A minibinder for a helical face of a TetR-type protein

The site on this target, an HTH tetR-type domain-containing protein, poses a problem of mixed chemistry. Its helices set glutamates and arginines right beside leucine, isoleucine and tryptophan, so a binder must cover nonpolar surface while compensating any charged group it takes out of water. All structures here are computed, and every change in binding is a prediction drawn from the modelled interface, with nothing measured.

The target sequence: MRSKTTRDEIIGAADDLFSRQGYEHTSFADIADVVKISRGNFYHHFKSKDEILDAVINRRLTDRQAMLERWEIEGETPEDRIRSFIDILIVNGEKIKRYGCPIGTLTSELAKLNHTAQGDANRLFTLFRTWLRRQFAALGREADADLLAMHLLARSQGVATLSNAFQDEEFVRQEVEQMYGWLRSCAAGSAPE

The starting minibinder, 63 residues long: GIEEALRRIAIALYYASEGDSPEEKKLHQDLMLFIIHELTNEEYNLFIKIYKEVYAELKRLAQ

In silico complex, binder last:
Amino acid sequence: MRSKTTRDEIIGAADDLFSRQGYEHTSFADIADVVKISRGNFYHHFKSKDEILDAVINRRLTDRQAMLERWEIEGETPEDRIRSFIDILIVNGEKIKRYGCPIGTLTSELAKLNHTAQGDANRLFTLFRTWLRRQFAALGREADADLLAMHLLARSQGVATLSNAFQDEEFVRQEVEQMYGWLRSCAAGSAPE
Amino acid sequence: GIEEALRRIAIALYYASEGDSPEEKKLHQDLMLFIIHELTNEEYNLFIKIYKEVYAELKRLAQ
């Protein structure tokens, strides 16, 4: 068992701050304050905010891969596993309401900045898109699996955005219930919608 | 054949997921990238079936 390193703490703090207040608005001082280290100690680990951003994106990818592995183990059917994806809106509902989706908000911010890391941040969407496509294919929908995956991603991002915009927990719950119904219709061979 | 190769990958994934070293974490990441992005849908579905079996067996033996 390896102890948590200062580097790991910096990445975790940066990830949290990027989610809560955005990449551009977050300074080294903000991160150092959360970790409770000197700025000199901080610079020992990271020389630029771009280095921290790269590390955060890689950590997010690794964490989501582990989460998907867990859903594969725990979910008995492809429908159960897709339901776990929909349930992110409930499980993370408070953070999504307050701060929006950490994936969508970061990728949009980096796009506006013309930041070179936008492509790397988009790998998080590609990860979920590819994994969802495999689940819909296993559900018997191989012919339109990618369309269904993208449709679900679009709905999830839309629900997250509007939950944040309107601070509306009931909206999220209602939309999640509708997504469950839609998923059941996909399993029965009905068209999306 | 393909099932034996996928079983070896499944065993590697299990132990990489249990490890804490930087090397084990990197291996886990690389294996998950390969499994999710490079397999055909048929190979992926077969892999998940195999991994559930391997996971259950190795978890039991570790008790």
């Amino acid at each position: 068992m390896r102890s948590k390193t200062t580097r790991d703490e910096i990445i975790g703090a940066a990830d949290d701050l990027f989610s809560r207040q955005g990449y551009e608005h977050t300074s080294f001082a903000d991160i150092a304050d959360v970790v409770k280290i000197s700025r000199g100690n901080f610079y020992h680990h990271f020389k630029s905010k771009d280095e921290i951003l790269d590390a955060v994106i890689n950590r997010r990818l690794t964490d989501r891969q582990a989460m998907l592995e867990r859903w594969e183990i725990e979910g008995e059917t492809p429908e159960d596993r897709i339901r776990s994806f929909i349930d992110i809106l409930i499980v993370n509902g408070e953070k999504i309401k307050r701060y929006g989706c950490p994936i969508g908000t970061l990728t949009s911010e980096l796009a506006k900045l013309n930041h070179t890391a936008q492509g790397d941040a988009n790998r998080l969407f590609t990860l979920f898109r590819t994994w969802l496509r495999r689940q819909f294919a296993a559900l018997g929908r191989e012919a339109d699996a990618d369309l269904l995956a993208m449709h679900l991603l679009a709905r999830s991002q839309g629900v997250a955005t509007l939950s944040n915009a309107f601070q509306d927990e009931e909206f999220v719950r209602q939309e999640v219930e509708q997504m469950y119904g839609w998923l059941r219709s996909c399993a029965a061979g009905s068209a999306p919608e | 054949g393909i099932e034996e190769a996928l079983r070896r990958i499944a065993i590697a994934l299990y132990y990489a997921s249990e490890g804490d070293s930087p090397e084990e974490k990197k291996l886990h990441q690389d294996l998950m990238l390969f499994i999710i992005h490079e397999l055909t849908n048929e190979e992926y579905n077969l892999f998940i079936k195999i991994y559930k079996e391997v996971y259950a067996e190795l978890k039991r033996l570790a008790q």

The binder engages mainly through helices 2 and 3, while the backbone of the loop between them hydrogen-bonds to target R134. Each variant is made from the best design so far, which we call the baseline.

We begin with S17->F/I36->Y/Y51->D. Binder S17, in helix 1, grazes target E69. I36, in helix 2, rests against target L127 and T130, and Y51, in helix 3, hydrogen-bonds to target E69 and covers I73. With these substitutions in place, predicted binding is far weaker than for the baseline. No reliable pose emerges, so the cause is open, though added bulk and a carboxylate beside E69 are both suspects.

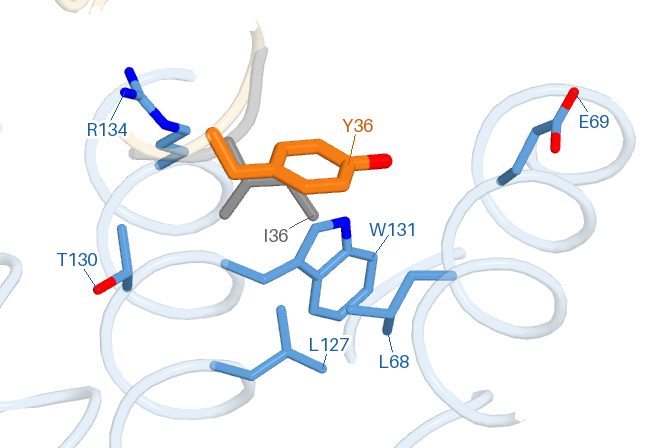
I36->Y laid onto the earlier pose near target L127, T130 and W131, with the old side chain gray, the new one orange and target residues blue. Here and below, any dashes link polar atoms that lie close in one sampled model; only those that persist from model to model count as bonds in the text.

Binder Y55, further along helix 3, leans on target I73. Taken alone, the Y55->R variant may well bind as tightly as the baseline, according to the prediction. Arginine still lies against I73, suggesting that its aliphatic stem can stand in for the ring, though binder K52 loses its hydrogen bond to the target G75 backbone. The tyrosine stays.

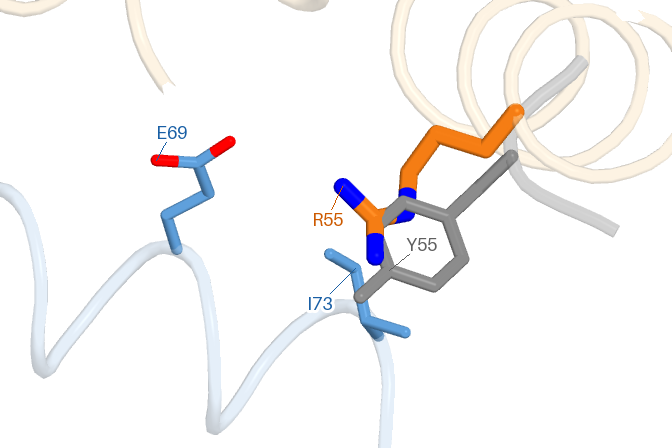
Y55->R beside target E69 and I73.

Y51->R replaces the helix 3 tyrosine that contacts target E69 and I73. Set against the baseline, this variant is predicted to bind tighter. The arginine gives up I73 but forms salt bridges with target E69 and E72, so a positive charge probably suits these neighbouring carboxylates better than a hydroxyl does. Some hydrogen bonds go, including that from binder Q29 to target N58, while binder I36, Y44 and Y55 gain contacts with target W131, Q135 and E69, respectively. R51 is carried forward.

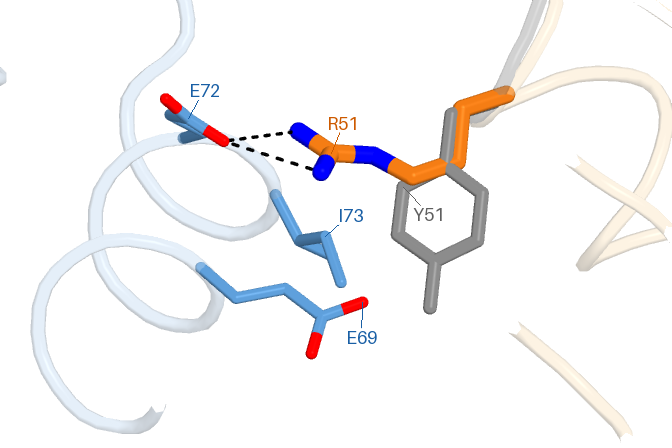
Y51->R with target E69, E72 and I73.

L39->I/I48->V/R51->D alters that salt-bridging arginine along with binder L39, whose loop backbone bonds to target R134, and I48, which sits against target E72. As for binding, it is predicted to be much looser, and the baseline stands. The variant cannot be placed with confidence. Aspartate would plausibly be repelled by the glutamates, but both times it has come with other substitutions, so its share is unknown.

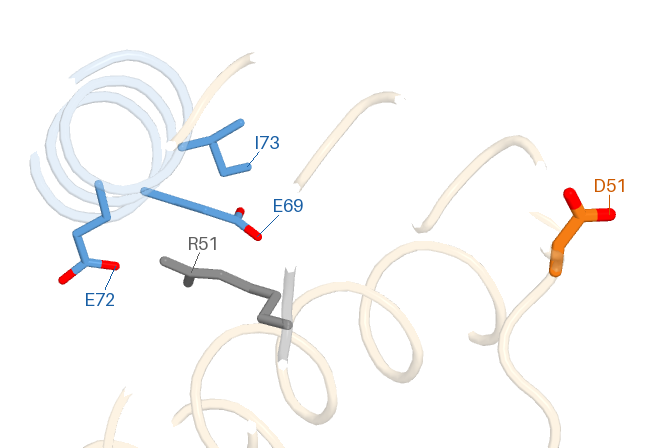
R51->D superposed on the earlier pose, near target E69, E72 and I73.

Next is L33->D, at a helix 2 leucine that lies against target Q65. With aspartate in place, modelled binding is stronger, and this becomes the baseline. D33 only brushes Q65, while binder Q29 regains its hydrogen bond to target N58. A polar residue may suit this polar edge better, but the contacts do not clearly explain the gain.

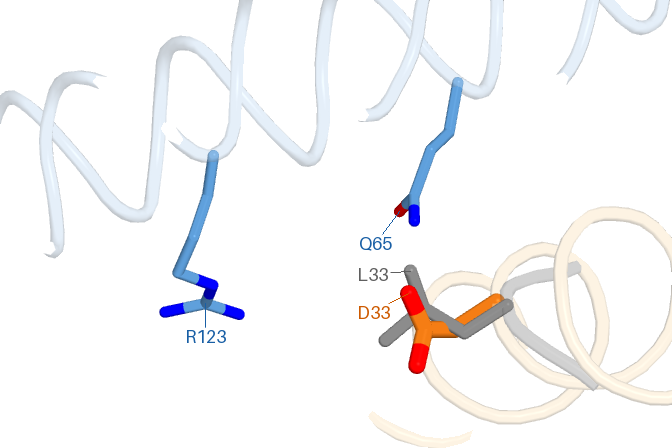
L33->D with target Q65 and R123.

Binder E43, in helix 3, has no persistent contact with the target. On its own, E43->Q is expected to bind about as tightly as the baseline. Glutamine finds no partner either, so the charge here seems to matter little, and E43 is retained.

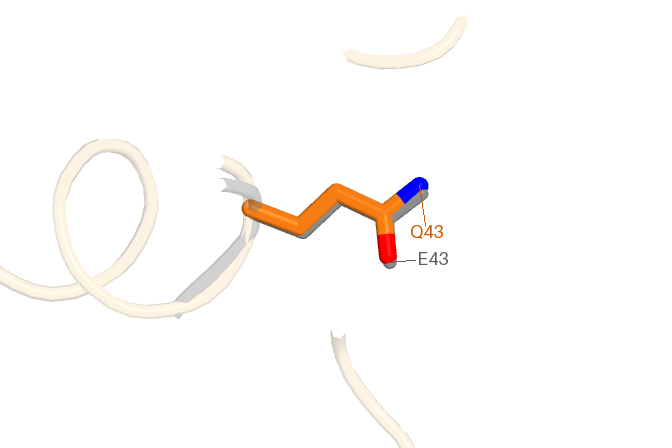
E43->Q, with no target residue close enough to draw.

I35->Y/H37->S/Y44->R changes both sides of the loop. Binder I35 skims target R134, H37 meets target T126 and T130, and Y44 lies against target E72 and R134 while hydrogen-bonding to E72, W131 and Q135. Compared with the baseline, the variant binds far more weakly in the prediction and is dropped. There is no dependable pose to inspect. Losing the well-connected tyrosine is an attractive explanation, but the other substitutions could contribute.

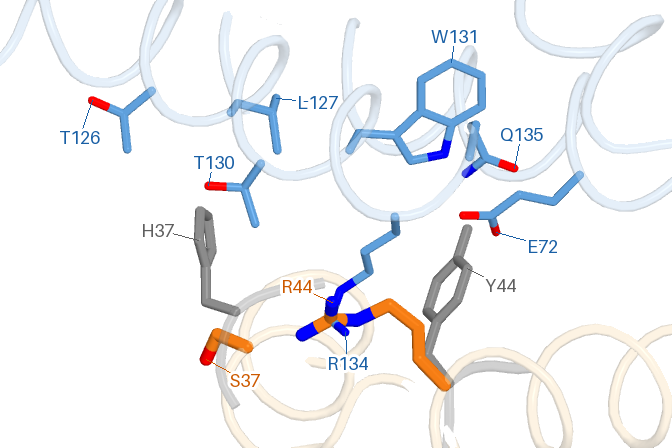
Y44->R and H37->S laid onto the earlier pose, among target E72, T126, T130, W131, R134 and Q135.

I36->Y now comes by itself. The isoleucine nestles among target L127, T130 and W131, its backbone bonded to R134. With tyrosine there, computed binding is weaker than for the baseline. The ring reaches target L68 and hydrogen-bonds to E72, but loses T130, and the backbone bond to R134 passes to binder I35. Binder Q29 and H37 also lose contacts, which suggests that the larger side chain unseats helix 2. We keep isoleucine.

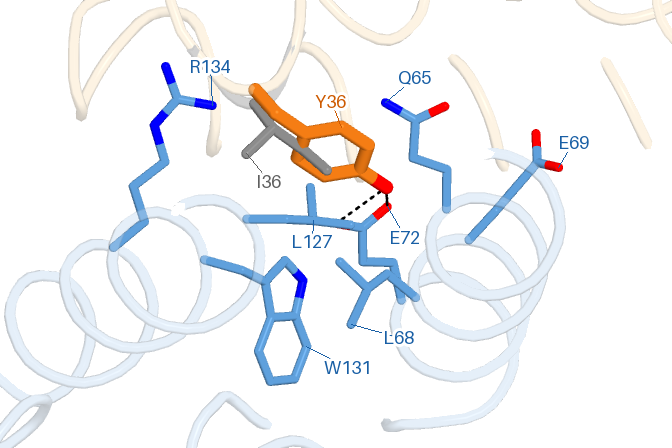
I36->Y among target L68, E72, L127, W131 and R134.

In S17->A/M32->Q/N45->A, binder S17 and N45 lightly touch target E69 and A138, respectively, and M32, in helix 2, lies across target Q65 and E69. Taken together, these substitutions are predicted to loosen binding and are not kept. Neither alanine holds a contact, and binder L13 leaves E69. Q32 keeps methionine's partners but may cover them less favorably, being more polar, although its effect is not isolated.

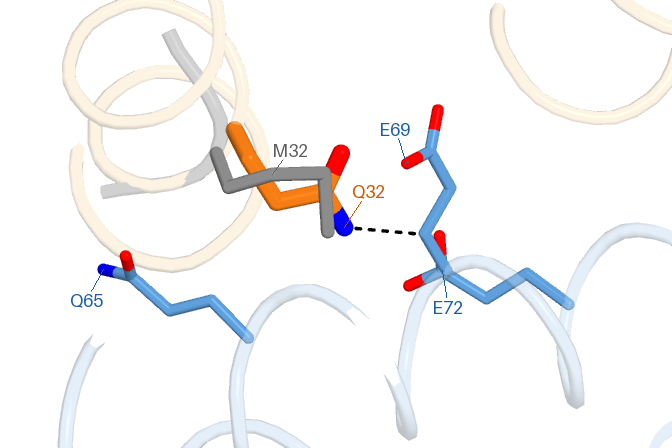
M32->Q against target Q65, E69 and E72.

K52->R concerns a helix 3 lysine that touches target I73 and bonds to the G75 backbone, close to the like charge of target R81. Variant and baseline are predicted to bind about the same. Arginine hydrogen-bonds to the backbone of target E72, I73 and G75, but perhaps the lost packing against I73 offsets this, and R81 is still near. The baseline is unchanged.

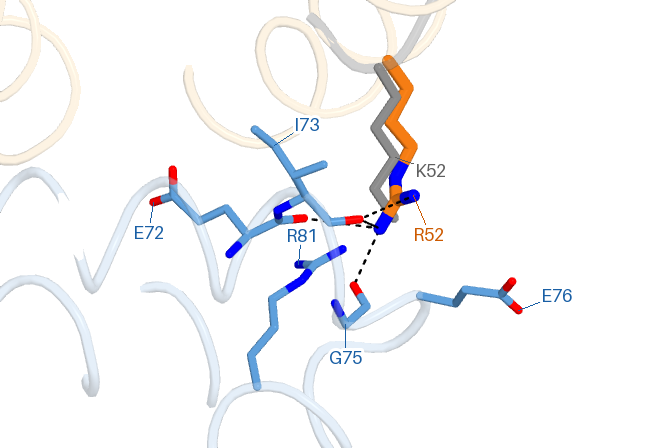
K52->R near target E72, I73, G75 and R81.

Q29->I/L39->F/Y44->L replaces the binder glutamine that hydrogen-bonds to target N58 and T62, the loop leucine at target R134, and the tyrosine bonded to target E72, W131 and Q135. Here the expected binding is far looser, and the variant is set aside. No trustworthy pose results. Isoleucine and leucine cannot make side-chain hydrogen bonds, and phenylalanine might distort the loop, but these effects cannot be separated.

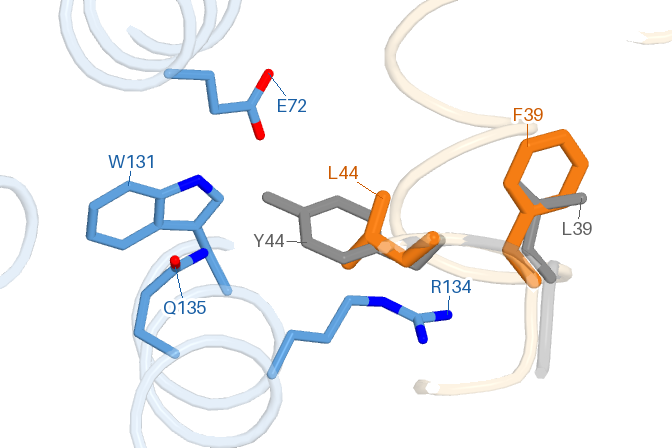
Y44->L and L39->F superposed on the earlier pose, by target E72, W131, R134 and Q135.

H28->Y/N45->Q/K52->R revisits binder N45, at the fringe of target A138, and K52, by target I73 and G75. It also changes H28, in helix 2, which touches target A66 and hydrogen-bonds to E69. With all three in place, predicted binding is stronger, and they enter the baseline together. Y28 keeps the E69 bond and spreads over target Q65, A66 and E69, Q45 settles against A138, and R52 bonds to the target backbone as before. Binder Q29 adds a backbone hydrogen bond to Q65. Since K52->R alone is neutral, the gain probably involves Y28, Q45 or the combination.

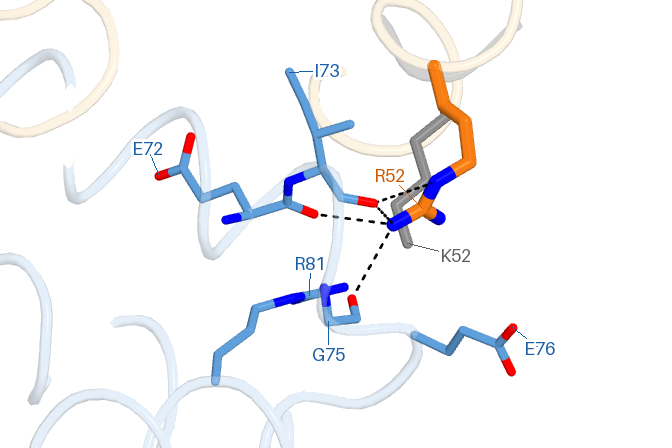
K52->R within the triple substitution, with target E72, I73, G75 and R81.

Y28->L exchanges that ring over target Q65, A66 and E69 for an aliphatic side chain. Taken alone, it is predicted to bind far less tightly than the baseline. Leucine retains only A66, and binder R51 loses its salt bridge to E69. Histidine and tyrosine both offer a flat ring and a hydrogen bond to E69, which is likely what this position needs. Y28 stays.

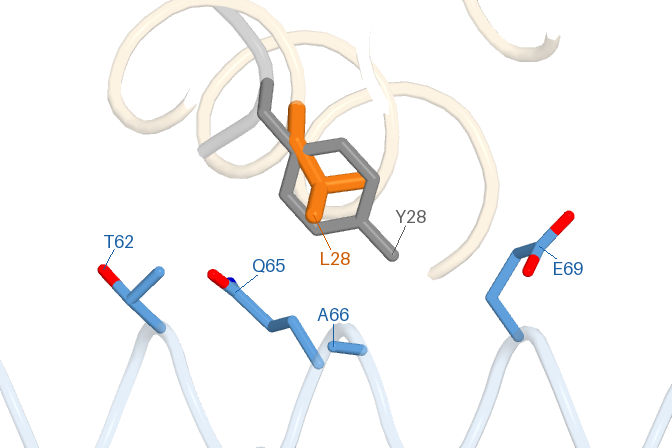
Y28->L beside target T62, Q65, A66 and E69.

I11->E/Q29->N/R51->Y changes a helix 1 residue with no lasting target contact, shortens the glutamine bonded to target N58, T62 and Q65, and reverts the arginine paired with target E69 and E72. Against the baseline, the variant binds more weakly in the model and is discarded. E11 finds no partner, N29 scarcely reaches T62 and Q65, and Y51 resumes its old contacts with E69 and I73. The lost salt bridges fit the earlier result at 51, and the shorter amide may add to the cost.

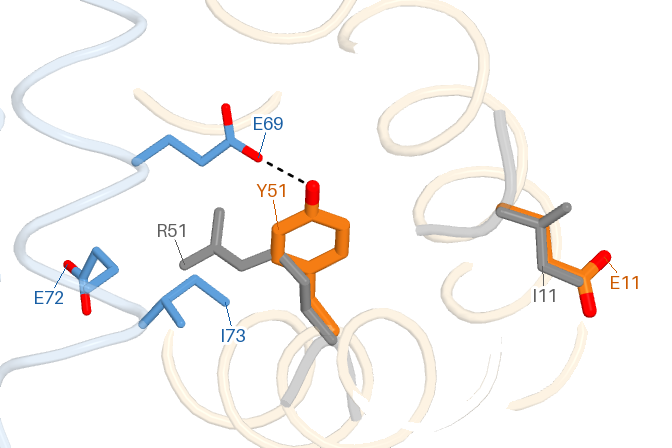
R51->Y and I11->E, with target E69, E72 and I73.

M32->H replaces the methionine lying across target Q65 and E69. For this substitution, computed binding is much looser, and methionine is kept. Histidine touches Q65 and hydrogen-bonds to its backbone, but leaves E69, and binder Q29 loses its backbone bond to Q65. Like the glutamine variant, this is consistent with a preference for a flexible, nonpolar side chain.

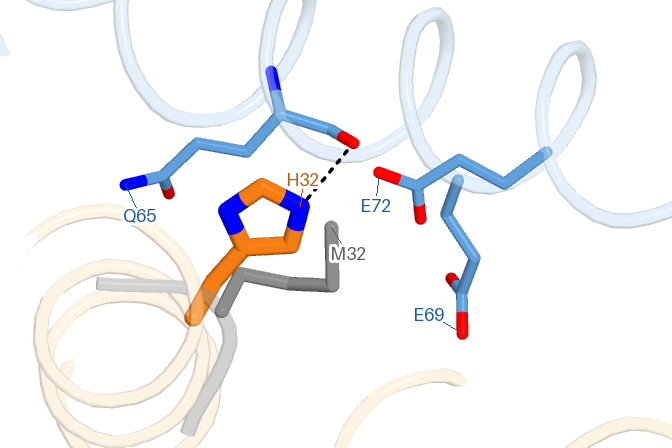
M32->H near target Q65, E69 and E72.

The best design overall carries H28->Y/L33->D/N45->Q/Y51->R/K52->R. Its interface is modelled with confidence, with D33 now hydrogen-bonded to target Q65, and it is predicted to bind far better than the start.

Its sequence: GIEEALRRIAIALYYASEGDSPEEKKLYQDLMDFIIHELTNEEYQLFIKIRREVYAELKRLAQ

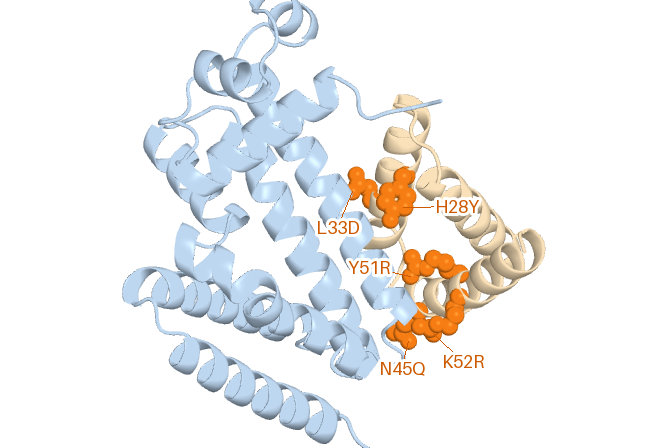
The whole final complex, with the target pale blue, the binder pale orange and side chains that differ from the start as orange spheres.

The predictions favor a binder organized around target E69 and E72, with arginine at binder position 51 to pair with them, a hydrogen-bonding ring at 28, and methionine at 32 across the target's Q65 and E69. They favor isoleucine over tyrosine at 36, against target L127, T130 and W131, and aspartate over leucine at 33. Binder Y44, Q29 and the loop that holds target R134 look worth preserving, though that evidence comes only from combined substitutions. Positions 43, 52 and 55 tolerate the changes tried. The predictions argue against an aliphatic residue at 28, a polar one at 32 and probably an acid at 51, and against gaining a hydrogen bond at the expense of the surrounding fit.